Designing a minibinder for a PepSY domain-containing protein

The target is a PepSY domain-containing protein from Aquificaceae: MKVLVILLFASLSFAGSYHDCIRNAVAIERAIEVARDYVGKPFKVWIGQSKRTGECYWKVNGTEGYIILKAETGEIIKFYRNR

The starting minibinder is: QLFSDDFEVLKVVRNGNRYVVFAKSRVDGEILYFVAEFRLRNGRLELFPGYLGQADEDNPPTVHIAETEEEGKRALRELSEKIKQ

Co-folded model of the target and the binder:
């Protein structure tokens, strides 16, 4: 029993970089609320993670652009407007 | 929490441990529709991360957003066909 519990926690820690991104992110509805002011009509969203730093980001494509938010806070990092 | 309490699942398409979920939620007073792939891991459905283990052959699973139920159903059909491989 104790060994199983330790292995379970170790397993979560090992998988944790991207899994933790998803767990710790603000809700997808919140990300979309922020993104709508910048990208037009959002149609595609995902969580990305930097391989170098492990930092996690909401990424949203919309009809007028693309935006990157900090996953945990919804803070705008960068956005790009189409054409 | 990835989804708010307003999140309502409309349909699930399953193949093995892969699930495509079609749902709706309220965003800014508007109903939006969502389609995404989940995988069953350790007794939980988790949004499929594109980089965990051998399951990272593609980019992380993308949540598709639609403004109408019909657009959402189209995305559901497309993604559901993808998981039949």

Every structure and change in binding described here is predicted, and none has been measured.

What does V63D do to the starting binder? Computed binding goes down, and the variant cannot be placed reliably on the target. V63 sits in a strand, where it hydrogen-bonds backbone to backbone with target V45 and rests against target I28 and V45. Burying a charge among these nonpolar side chains is probably costly.

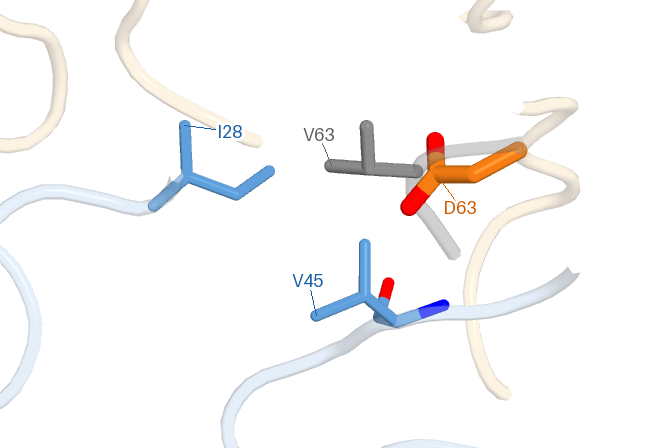
V63D beside target I28 and V45, with the old side chain gray, the new one orange and target residues blue. The close-ups each come from a single predicted structure, whose polar contacts are dashed; the text goes by what most predictions agree on, which may be fewer bonds.

How does S25Y+R44N+I65L fare? Predicted binding is greatly reduced, again with no dependable docking. Binder S25 had hydrogen-bonded to target E29, R44 had grazed target H19, and I65 had nestled among target I32, P42, F43 and V45. Tyrosine may crowd E29, or leucine may fit poorly, but their effects cannot be separated.

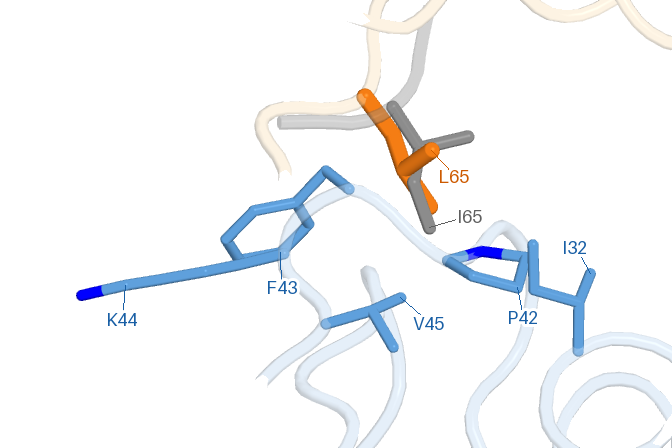
I65L with target I32, P42, F43, K44 and V45.

And G53E+A55P+I65V? Computed binding goes up, making this the current lead. In the binder's loop, E53 only brushes target Y18 and Q49, while P55 makes no lasting contact. V65 keeps its backbone bond to target F43 and its packing against I32 and F43, but gives up P42 and V45. These contacts do not explain the gain, though proline may stiffen the loop.

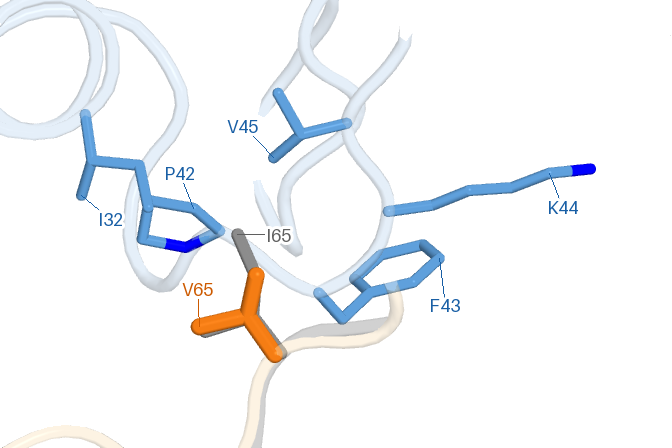
I65V with target I32, P42, F43, K44 and V45.

What comes of Q1L+L52I+T62S? Predicted binding is essentially unchanged, so the current lead stays. Binder L1 extends its backbone bonding from target R23 to I22 and A25, but neighboring L2 slips off I22. I52 loses a faint contact, and S62 meets target K44 as threonine did. Gains and losses may cancel.

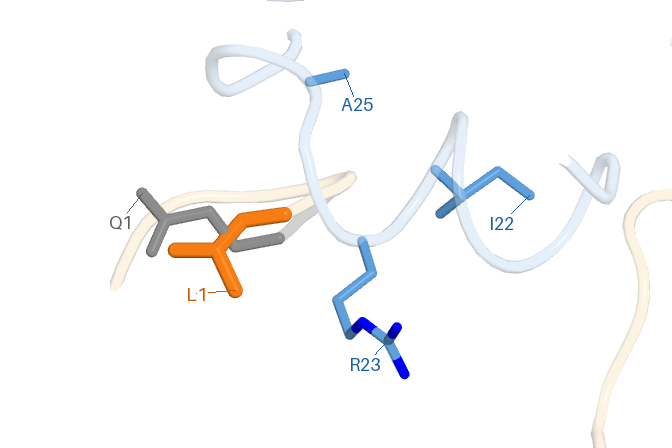
Q1L with target I22, R23 and A25.

What happens with L2W? It is predicted to be harmful. Binder L2, in the N-terminal loop, lies against target I22 and W58 and makes a backbone bond to I28. Tryptophan keeps these and reaches target F9 and I47, but the binder shifts position, suggesting that the ring is awkward to accommodate.

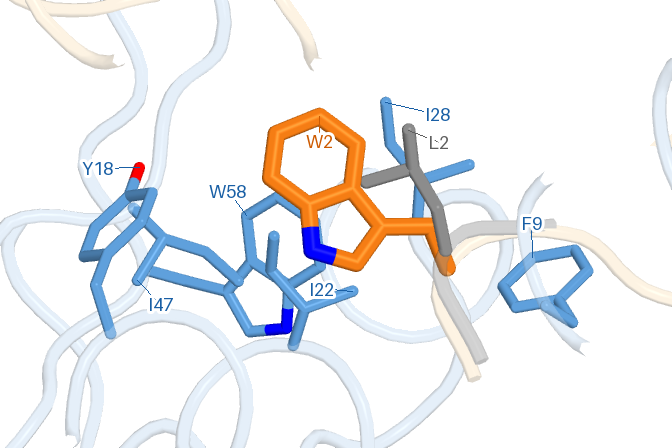
L2W with target F9, Y18, I22, I28, I47 and W58, the old binder overlaid on the new arrangement.

What about H64Y, in the strand that pairs with the target? Predicted binding is improved, and the current lead now carries Y64. Histidine only skimmed target F43, and tyrosine skims both F43 and K44. So small a difference explains little, although tyrosine's preference for strands may help.

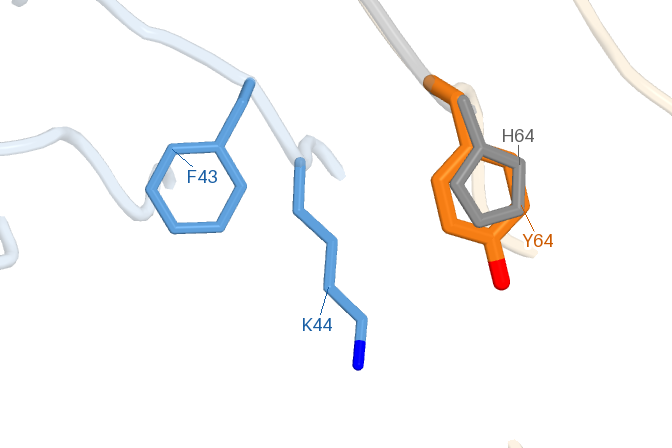
H64Y with target F43 and K44.

How does F34Y compare? Computed binding goes down sharply, and no trustworthy complex emerges. Binder F34 projects from a strand onto target I28 and I32. Tyrosine adds only a hydroxyl, so this nonpolar spot probably lacks the room or the hydrogen-bonding partner for it.

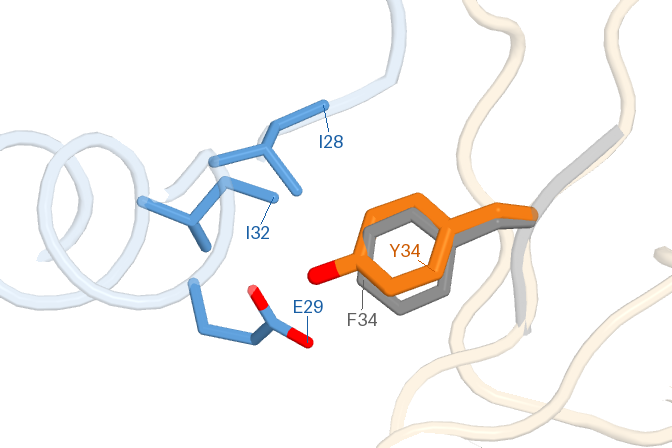
F34Y with target I28, E29 and I32, the variant overlaid on the earlier design's placement.

What does E53D bring? It is predicted to be harmless, with no clear gain, and E53 stays. The binder's glutamate lightly touched target Y18, whereas aspartate meets target F14. This loop position seems indifferent to the length of its acid.

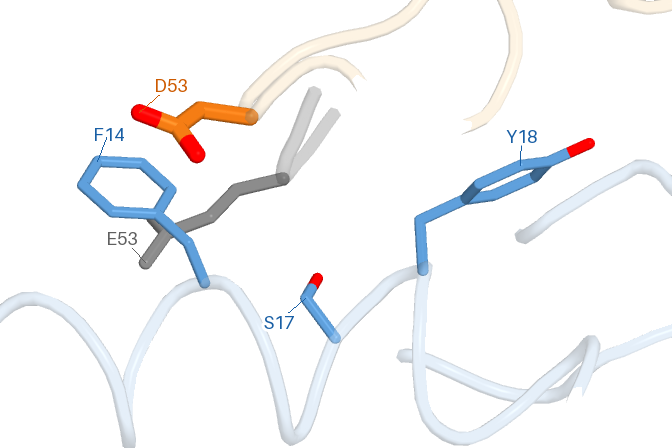
E53D with target F14, S17 and Y18.

Where does Y51F+P55A+V65I land? It scores far below the current lead in predicted binding. Binder F51 loses tyrosine's glancing contact with target H19, and A55 loses the packing that proline has by now developed against target Y18. I65 regains target P42 and V45, to no net benefit. Reversing earlier substitutions at 55 and 65 may matter, but so may the missing hydroxyl at 51.

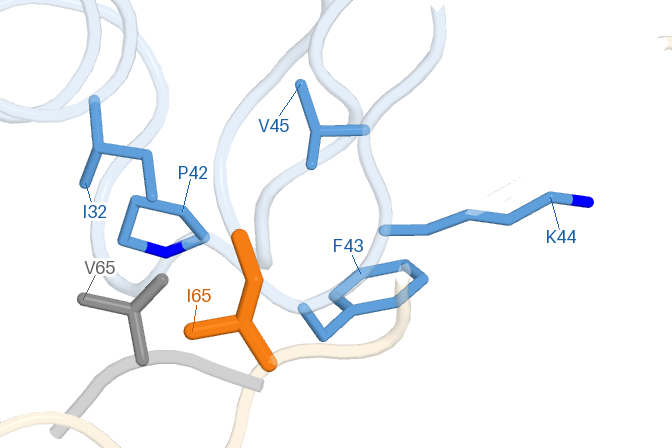
V65I with target I32, P42, F43, K44 and V45.

What is the effect of F7A+A23L+V63I? Together they are predicted to be helpful, and all three join the current lead. Binder position 7 still just grazes target E29, and 23 stays off the interface. Like valine, I63 rests on target I28 and bonds to the V45 backbone. Elsewhere, binder E46 settles against target H19 and V65 against V45. The fit may be subtly better, but no single substitution can take the credit.

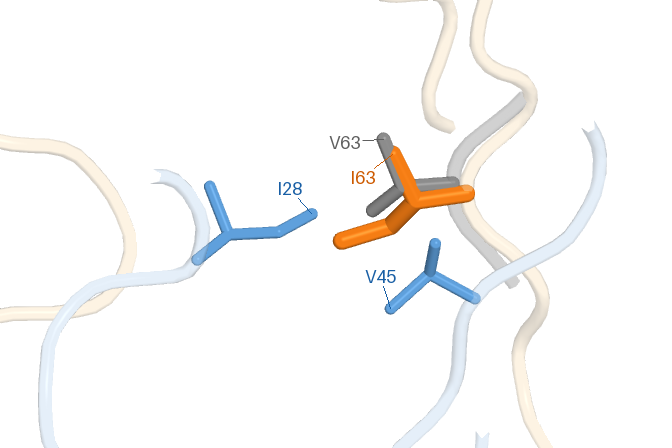
V63I with target I28 and V45.

What does D28E change? Predicted binding stays about level, and D28 is retained. This binder loop residue lies near target E33, another negative charge. Glutamate adds packing against E33 but presumably preserves the repulsion, while binder V27 loses touch with target I32.

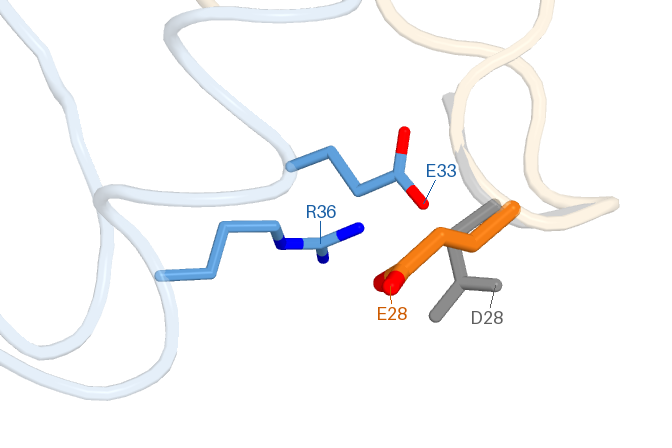
D28E with target E33 and R36.

How does L2F+D28E+I63V turn out? Computed binding goes down steeply. Binder F2 keeps leucine's contacts and adds target I28 and I47, E28 again crowds target E33, and V63 has the same partners as isoleucine. Since D28E alone makes little difference, suspicion falls on positions 2 and 63, or on the combination.

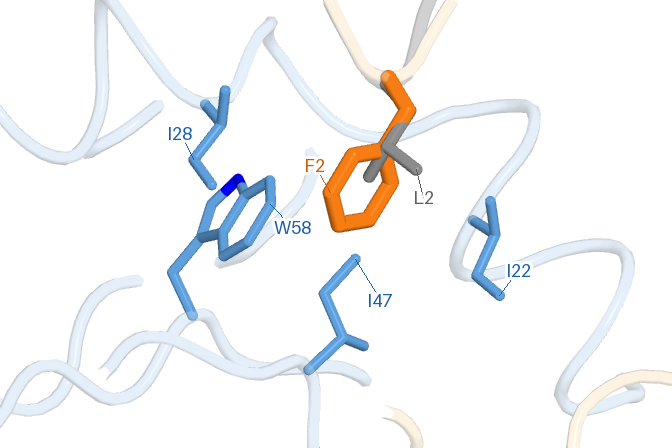
L2F with target I22, I28, I47 and W58.

What about T62I, just before the binder's pairing strand? In predicted binding it scores above the current lead and replaces it. Threonine lay against target K44, and isoleucine reaches target W46 as well. A nonpolar side chain plausibly covers the lysine's hydrocarbon stem and the tryptophan ring better, even though binder E46 loses its packing on target H19.

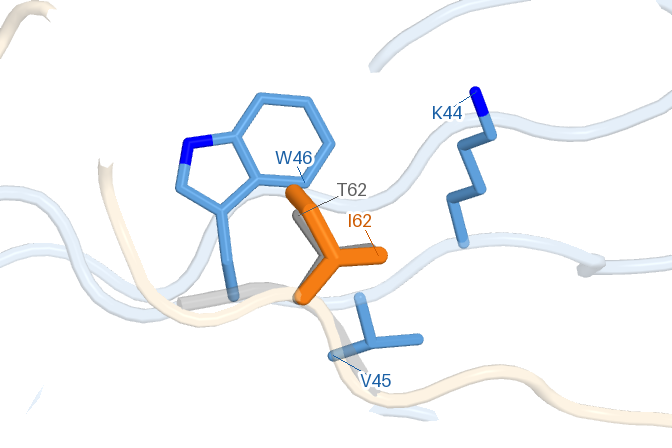
T62I with target K44, V45 and W46.

What follows from L2F+Q54I+I63V? Predicted binding is reduced. Binder F2 adds packing on target I28, but Q1 loses its backbone bond to target R23. Position 54 makes no lasting contact either way, and V63 keeps isoleucine's partners. The ring may disturb the binder's N-terminus, though this variant cannot isolate that.

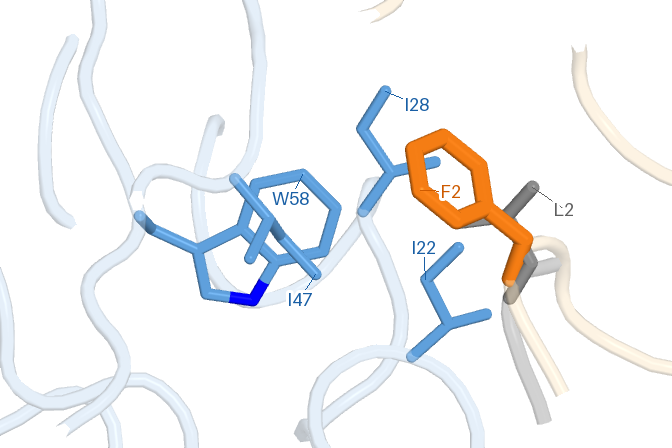
L2F with target I22, I28, I47 and W58.

And Q1M+L2Y+F34D? This set is predicted to be very harmful. Binder M1 loses the backbone bond to target R23, and Y2 no longer reaches target W58. D34 exchanges packing on target I28 and I32 for a negative charge near target E29, which also loses its hydrogen bond from binder S25. Position 34 is a likely contributor, given its sensitivity to tyrosine.

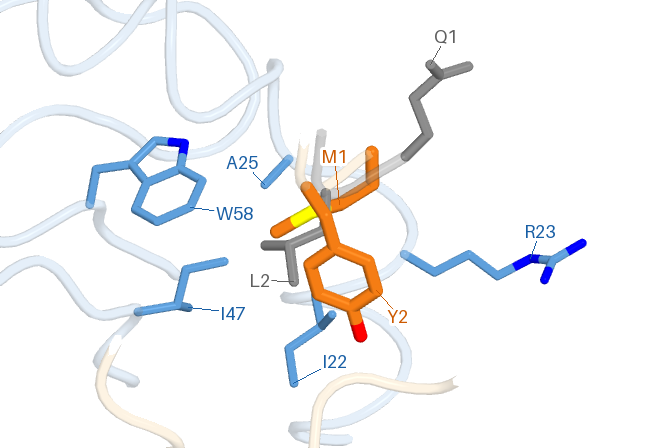
L2Y and Q1M with target I22, R23, A25, I47 and W58.

What does L2F do alone? Computed binding goes down. The ring adds target I28 and I47, and salt bridges appear from binder E67 to target R36 and from binder E71 to target K41. Yet binder Q1 again loses its bond to target R23. As with tryptophan, extra contacts do not seem to compensate for a poorer shape.

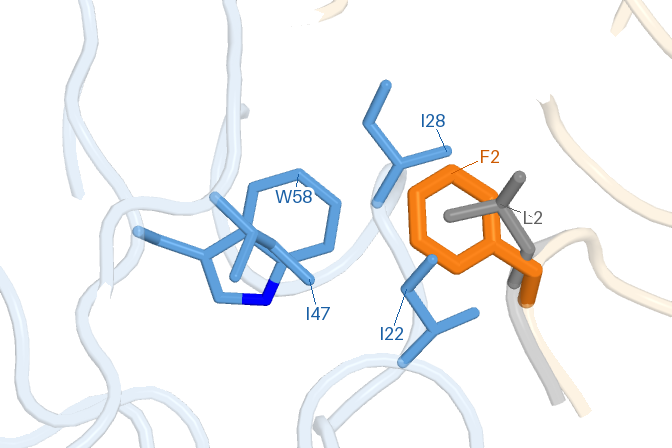
L2F with target I22, I28, I47 and W58.

How does L2F+D28E+I63V behave with I62 present? It scores below the current lead in predicted binding. Binder F2 again adds target I28, while E28 and V63 keep their predecessors' partners. Binder I62 loses target W46, which may add to the cost of the ring at position 2.

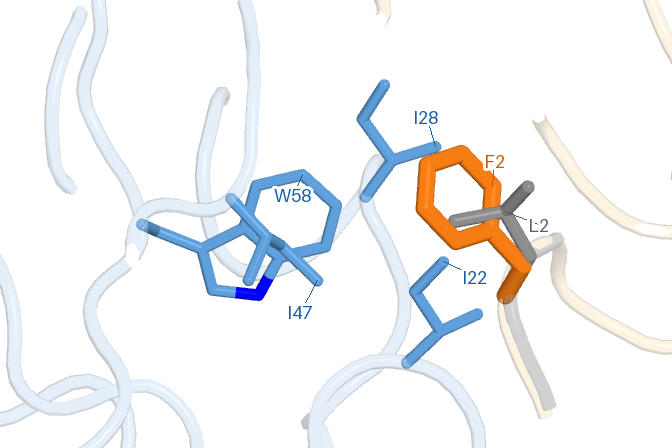
L2F with target I22, I28, I47 and W58.

The best design overall therefore carries F7A+A23L+G53E+A55P+T62I+V63I+H64Y+I65V. Its interface is modelled with confidence, and its predicted binding is far above that of the start.

Its sequence is: QLFSDDAEVLKVVRNGNRYVVFLKSRVDGEILYFVAEFRLRNGRLELFPGYLEQPDEDNPPIIYVAETEEEGKRALRELSEKIKQ

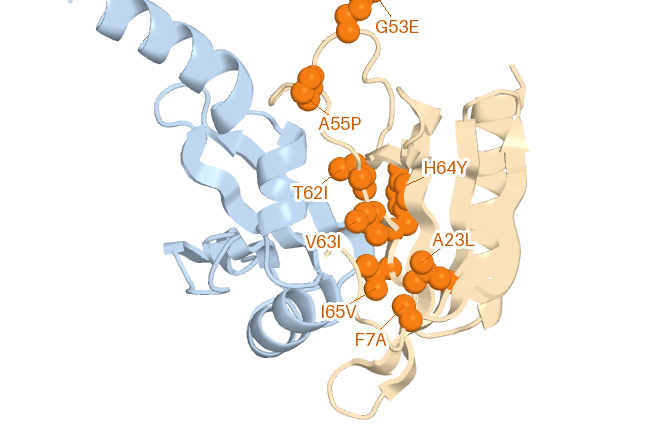
The final complex, with the target pale blue, the binder pale orange and side chains that differ from the start as orange spheres.

What does this target want from a binder? The predictions favor a strand that pairs with the backbone of target F43 and V45. Branched nonpolar side chains at binder 63 and 65 cover target I28, I32 and V45, although I63 and V65 only ever arrived alongside other substitutions. The clearest individual gains are I62, against target K44 and W46, and Y64, against K44. Phenylalanine suits binder 34, over target I28 and I32, and leucine suits binder 2, against target I22 and W58.

Around this core, the modelled complex has binder S4 and S25 hydrogen-bonding to target E29, salt bridges from binder E30 and E67 to target R36 and K41 respectively, and binder Y51, P55 and P61 against target Y18. Most of these were never tested individually. The predictions argue against aromatic rings at binder 2, a hydroxyl or acid at 34, and an acid at 63. They favor a close, nonpolar fit over simply touching more of the target.